Swapping residues on a nanobody against a STAS domain

The surface covered by this nanobody ran along the target's N-terminal strand and spread onto nearby loops and one side of a helix. The target was the sulfate transporter/antisigma-factor antagonist STAS protein from Saccharophagus degradans. All structures and binding outcomes here came from computer prediction, and nothing was measured in an experiment.

Target sequence: MSQLTVFEVPERFTIAQAQQVYEQLNGLLENNDVENIVLDATDVVKIDAAGLQLLLSFYRTATKFHKPVQWRNPSAELIDSANILGLAAELALDNTVN

Starting nanobody: QVQLQESGGGLVQAGGSLRLSCATSTHLSNFKSVAWFRQAPGKEREFVAVLWIKTGRTDYANSVKNRFTISRDNAKNTVYLQMNSLKPEDTAVYYCAAYDISRRTVIIPRADNWGQGTQVTVSS

The two are predicted to dock like this:
Amino acid sequence: MSQLTVFEVPERFTIAQAQQVYEQLNGLLENNDVENIVLDATDVVKIDAAGLQLLLSFYRTATKFHKPVQWRNPSAELIDSANILGLAAELALDNTVN
Amino acid sequence: QVQLQESGGGLVQAGGSLRLSCATSTHLSNFKSVAWFRQAPGKEREFVAVLWIKTGRTDYANSVKNRFTISRDNAKNTVYLQMNSLKPEDTAVYYCAAYDISRRTVIIPRADNWGQGTQVTVSS
């Protein structure tokens, strides 16, 4: 591993955080030095539908830009919320045990 | 300004060991992570190891995995790099670098604070 970019998903990721997180994640997609992205979800205790849809949009766009995205320590809350909204498979969270 | 000071470098024969220290001017909890990089003459600076302060997680470059260990002593505000089974290709100036706790994103090899470096020379 010669390059590592880690984005810390905020502890609370709801509509209130959506604009700031959106700008930060888009910055990673536009940065030519960023080739692989780790989403660290260790601290996530609250995520709503806006947060999940934003992550899904990011995941899809990163794939189109050939920037693979990996999860690190997805919290039980993140996994549960993704399952409730039917998004776990599309976010690559359906096989993850935290 | 946060200050980082490396020490512990030197000359060692292949197969030997060294421990590098990175003393910081502030409590380690003020950092998201502390990392080691190295730069051999005529080469780009490359990532070696990172310690994520909150979780204790570590990540290593493939070239040093299972030979090098990053660790810390919170009471001394110091991060260590234990280097075992050293090879001539490990010869480089070793730098520590720190990422502020306020950063949501850590992009290796980009860091805001760097030490001055310590020379490690591994003879065959």

Residues are numbered sequentially along each chain, without an antibody numbering scheme. Every swap was in the nanobody, and each mutant was made from and compared with the working design, meaning the best one up to that point.

1. The first mutant combined Thr55 to Lys with Asp59 to Gln, both in CDR2. Thr55 had grazed target Thr42, while Asp59 had rested against target Met1 and Leu4 and formed a salt bridge with Arg72. The mutant scored below the starting design and had no reliable binding pose. Neutral Gln cannot keep a salt bridge, which may explain the drop, though the added Lys could also have contributed.

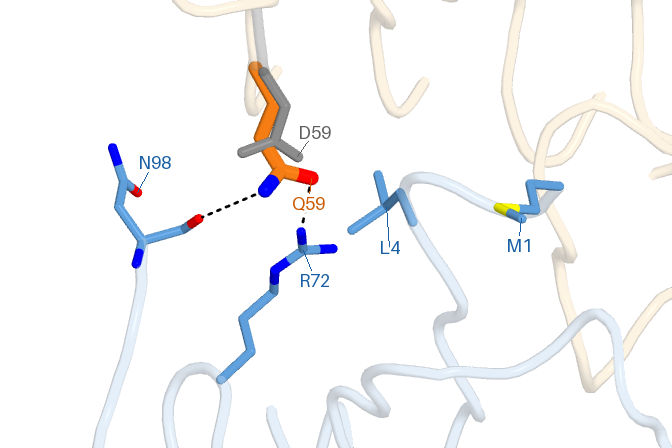
Asp59 to Gln near target Met1, Leu4, Arg72 and Asn98, with the old side chain gray, the new one orange and target residues blue. These views use one predicted model apiece and draw its polar contacts as dashes; some don't hold up in repeat predictions, and the text doesn't count them.

2. Arg57 to Lys in CDR2 came with Val106 to Leu in CDR3. Arg57 had lain against target Arg72, putting like charges together, and Val106 had made a backbone hydrogen bond with target Val6. The pair was computed to be unfavorable, and the nanobody's placement became uncertain. Lys retained the positive charge, and the longer Leu may have crowded the paired backbones.

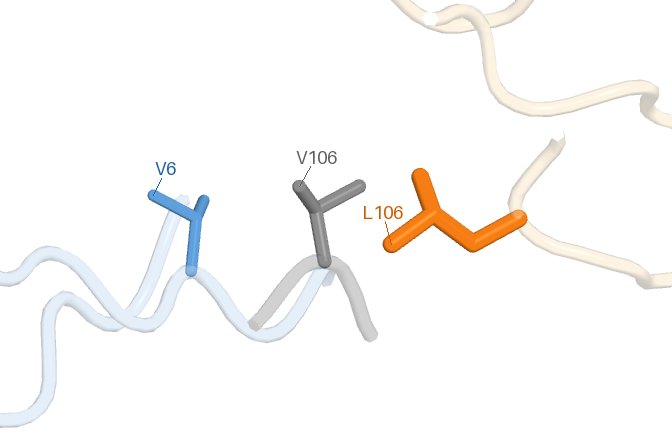
Val106 to Leu beside target Val6, with the mutant laid onto the earlier design's pose.

3. Trp52 to Phe in CDR2 was paired with Arg110 to Tyr in CDR3. Trp52 had covered target Val6, and Arg110 had formed a salt bridge with target Asp33. This mutant was expected to be a weaker binder, with no dependable pose. The smaller Phe ring might have covered Val6 less well, but its effect could not be separated from that of Tyr110.

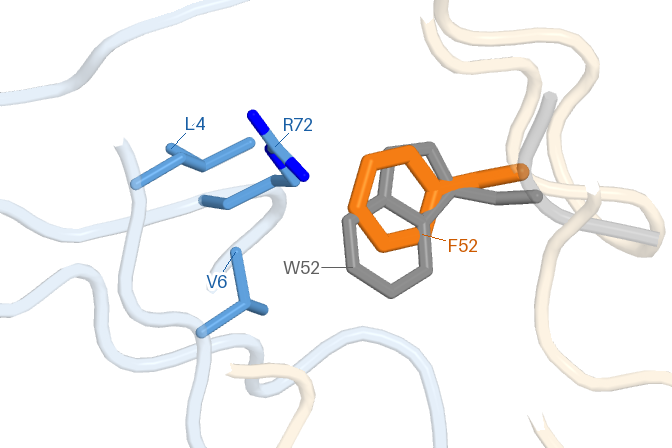
Trp52 to Phe among target Leu4, Val6 and Arg72.

4. Lys54 to His altered a CDR2 residue that had made a salt bridge with target Asp43. The swap was predicted to be harmful, leaving the binding geometry unresolved. His is shorter than Lys and mostly uncharged at neutral pH, so it probably made a poor partner for the acid.

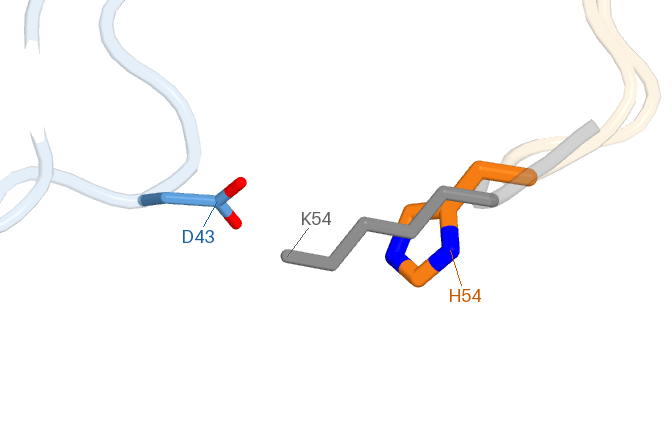
Lys54 to His next to target Asp43.

5. Two CDR3 swaps came next, Arg104 to Tyr and Arg110 to Leu. Arg104 had lain across target Phe7, Glu8 and Pro10, hydrogen bonding to Gln24 and, backbone to backbone, to Glu8. Arg110 had paired with target Asp33. The result scored below the working design, and no trustworthy pose emerged. A rigid ring may have fitted badly where the flexible Arg104 had lain, although losing two positive charges beside acidic residues could also have mattered.

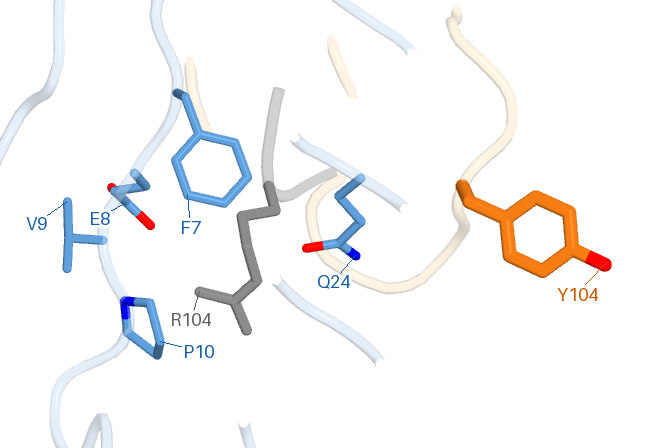
Arg104 to Tyr near target Phe7, Glu8, Pro10 and Gln24, overlaid on the earlier design's pose.

6. Arg57 to Lys returned, this time with Ile108 to Tyr in CDR3. Arg57 had leaned on target Arg72, and Ile108 had both nestled against target Leu4 and hydrogen bonded to its backbone. Together the swaps were predicted to be harmful, and the model could not place the nanobody with confidence. Tyr may have been too bulky beside Leu4, though Lys57 was never tested alone.

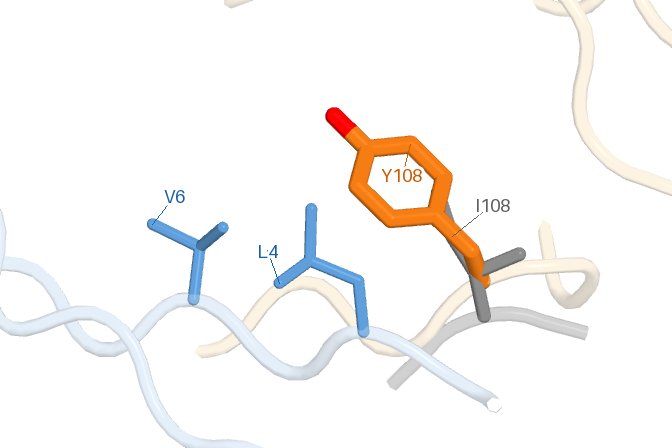
Ile108 to Tyr beside target Leu4 and Val6.

7. This mutant carried Arg57 to Tyr and Arg104 to Phe. The first arginine had touched target Arg72, and the second had stretched over target Phe7, Glu8 and Pro10 and reached Gln24. Weaker binding was expected, again without a settled pose. Removing the like charge at 57 did not rescue a design with a ring at 104, though either new ring could have been at fault.

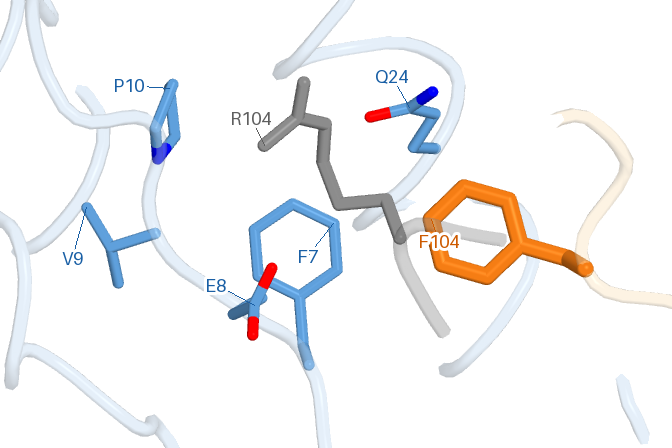
Arg104 to Phe near target Phe7, Glu8, Pro10 and Gln24, superimposed on the earlier design's pose.

8. In CDR1, Lys32 to Arg replaced a residue that had formed a salt bridge with target Glu8. The swap was predicted to be harmless, scoring about level with the working design, and was not kept. Arg32 lay against Glu8 without a salt bridge, which suggested that a long basic side chain could serve here without that exact pairing.

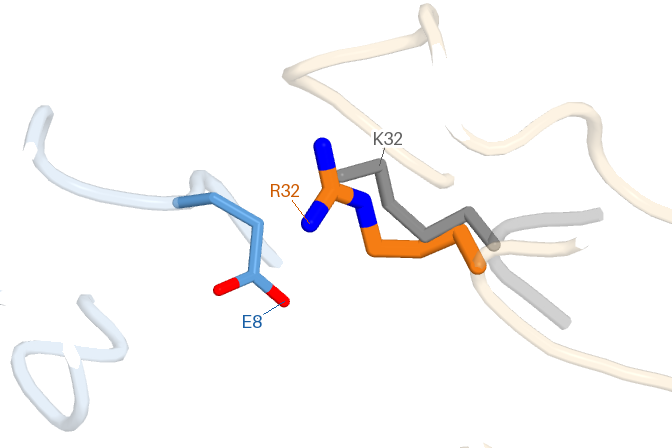
Lys32 to Arg beside target Glu8.

9. Val106 to Gly and Ile108 to Pro changed the residues that had hydrogen bonded to the backbones of target Val6 and Leu4. The combination was computed to be unfavorable and gave no convincing pose. Gly loosens a strand, while Pro restricts it and lacks an amide hydrogen, so either could have disrupted the pairing.

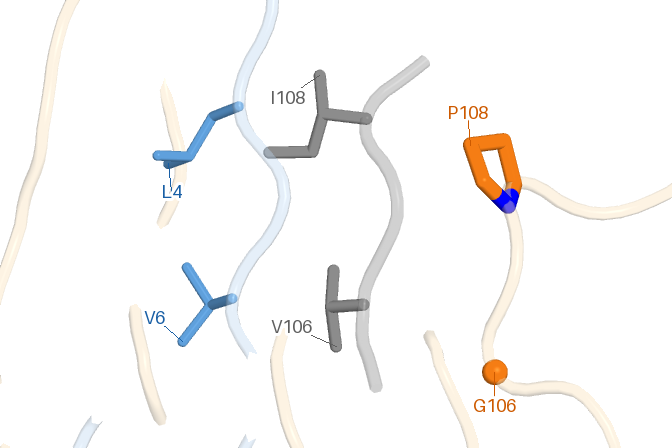
Val106 to Gly and Ile108 to Pro by target Leu4 and Val6, laid onto the earlier design's pose.

10. Pro109 to Thr changed a CDR3 residue with no consistent target contact. This mutant scored above the starting design and became the working design. Thr109 only brushed target Ser2, too little to explain the gain. Removing the proline may have let the backbone settle better next to Ile108.

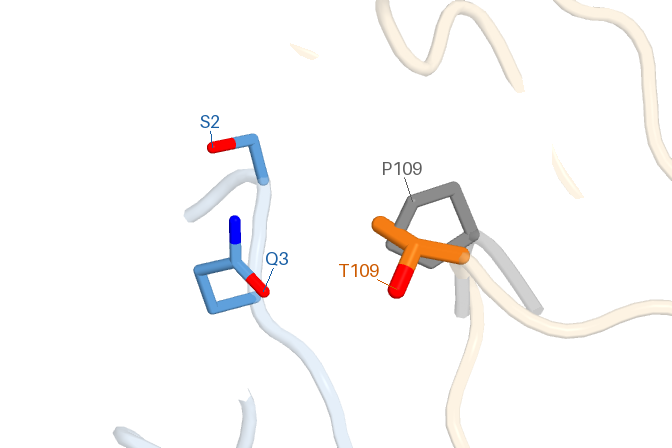
Pro109 to Thr near target Ser2 and Gln3.

11. Val106 to Leu was now tried alone, at a position whose contact had been the backbone hydrogen bond to target Val6. The mutant was expected to be a much weaker binder, and its pose was unreliable. Val branches at the beta carbon and favors an extended strand, whereas Leu branches farther out and takes more room. Either difference might have upset the pairing, and this swap could have accounted for the drop in mutant 2.

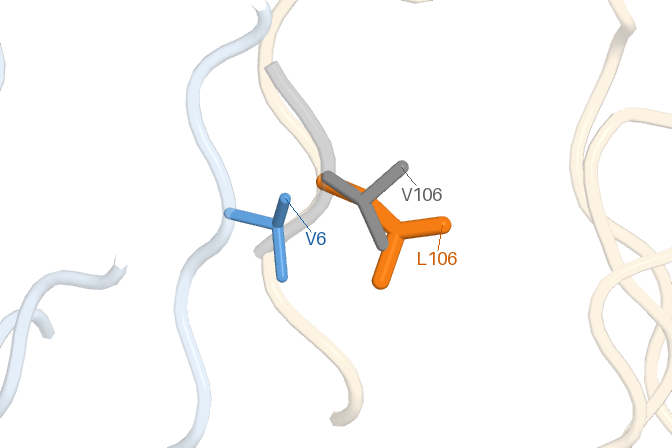
Val106 to Leu next to target Val6.

12. Lys54 to Arg was combined with Arg57 to Thr. Lys54 had paired with target Asp43, and Arg57 had sat against the like-charged target Arg72. The pair was computed to be favorable, and both swaps joined Thr109 in the working design. Arg54 kept the salt bridge, while Thr57 touched Arg72 only lightly. Relief of charge repulsion was a plausible reason, but Arg54 may have contributed too.

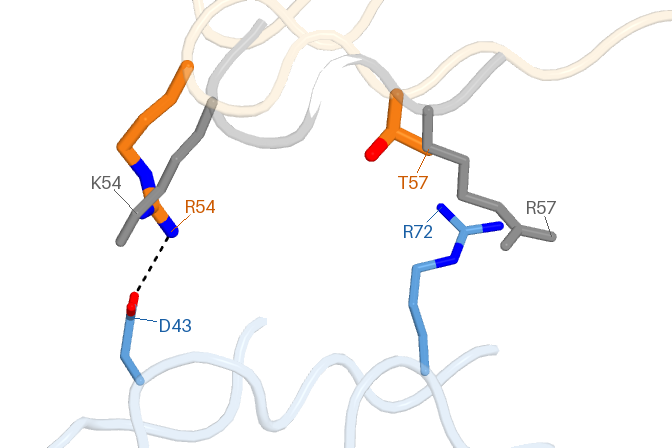
Arg57 to Thr and Lys54 to Arg with target Arg72 and Asp43.

13. Val106 to Thr came with Arg110 to Gln. The old residues had supplied the backbone hydrogen bond to target Val6 and the salt bridge to target Asp33. The swaps were predicted to be helpful, and both were carried forward. Thr106, beta-branched and close to Val in size, kept the backbone bond, while Gln110 only skimmed Asp33. That salt bridge was evidently dispensable here, but the contacts did not explain the gain or show which swap produced it.

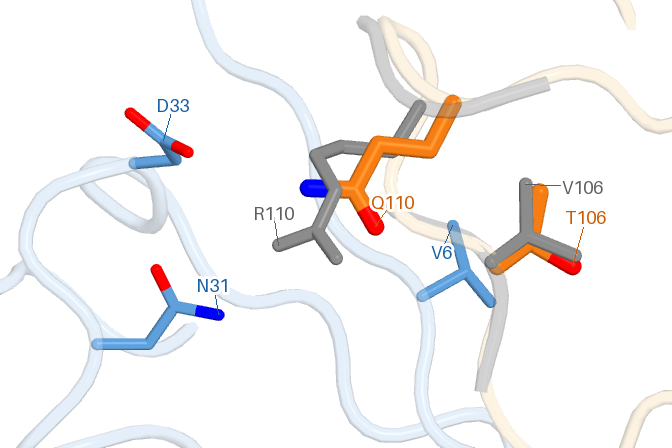
Val106 to Thr and Arg110 to Gln near target Val6, Asn31 and Asp33.

14. Thr105 to Val changed a CDR3 residue in glancing contact with target Thr5, Val6, Phe7 and Leu28. The mutant scored about the same, so the working design kept Thr. Val105 sat more snugly against Phe7 and Leu28, as suits a nonpolar side chain, yet the added contact brought no clear predicted benefit.

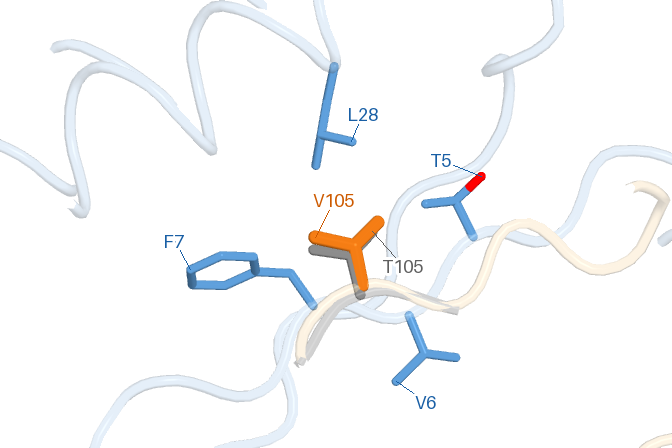
Thr105 to Val among target Thr5, Val6, Phe7 and Leu28.

15. Arg104 to Leu was paired with Ile107 to Trp, also in CDR3. Arg104 had lain on target Phe7 and Glu8 and bonded to the Glu8 backbone, and Ile107 had fitted against target Thr5 and Val34. This mutant scored far below the working design and lacked a credible pose. Trp may have overfilled the space at 107, while Leu104, like the earlier rings, gave up a positive charge near Glu8.

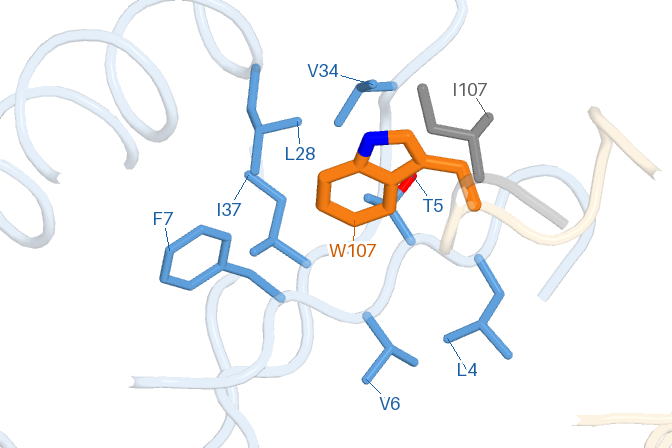
Ile107 to Trp near target Thr5, Phe7, Leu28 and Val34, overlaid on the earlier design's pose.

16. Thr106 to Tyr was made together with Thr109 to Tyr. Thr106 had hydrogen bonded to the backbone of target Val6, and Thr109 had grazed target Ser2 and Gln3. The pair was computed to be highly unfavorable, with no well-defined pose. A ring at 106 probably fitted poorly, in line with the Leu result, though Tyr109 may have shared the blame.

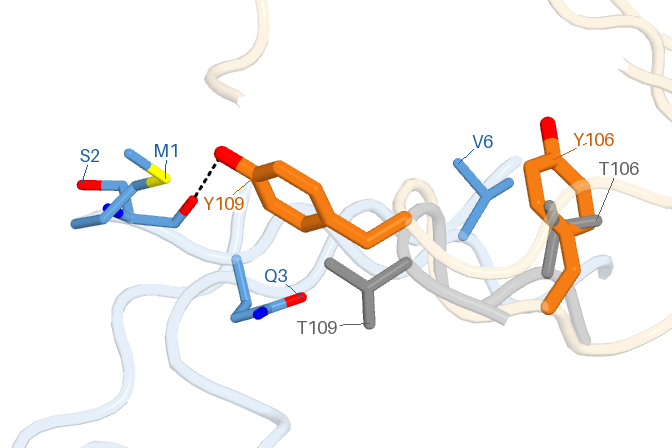
Thr106 to Tyr and Thr109 to Tyr near target Met1, Ser2, Gln3 and Val6.

The best design overall was mutant 13, carrying Lys54 to Arg, Arg57 to Thr, Val106 to Thr, Pro109 to Thr and Arg110 to Gln. It scored far above the start, although its predicted interface was only moderately confident.

Final nanobody: QVQLQESGGGLVQAGGSLRLSCATSTHLSNFKSVAWFRQAPGKEREFVAVLWIRTGTTDYANSVKNRFTISRDNAKNTVYLQMNSLKPEDTAVYYCAAYDISRRTTIITQADNWGQGTQVTVSS

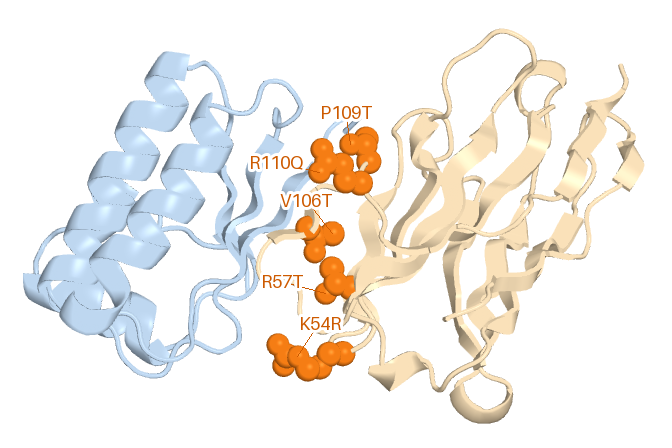
The whole final complex, with the target pale blue, the nanobody pale orange and the side chains that differ from the start as orange spheres.

The predictions favored a CDR3 paired with the target's first strand, with nanobody positions 104, 106 and 108 hydrogen bonding to the backbones of target Glu8, Val6 and Leu4. The preferred side chains were Arg at 104, a small beta-branched Thr or Val at 106, Ile at 107 and 108, and Thr rather than Pro at 109. Position 105 accepted Thr or Val, and 110 did not need a charge.

Around that strand, the best design kept Trp52 over target Val6, a long basic residue at 32 by target Glu8 and another at 54 by Asp43. Target Arg72 faced acidic Asp59 and small, neutral Thr57. The clearest things to avoid were Leu at 106 and His at 54, each unfavorable alone. Aromatic rings in the paired stretch of CDR3, Gly at 106, Pro at 108 and the loss of Trp52 or Asp59 also looked risky, but that evidence came only from double swaps.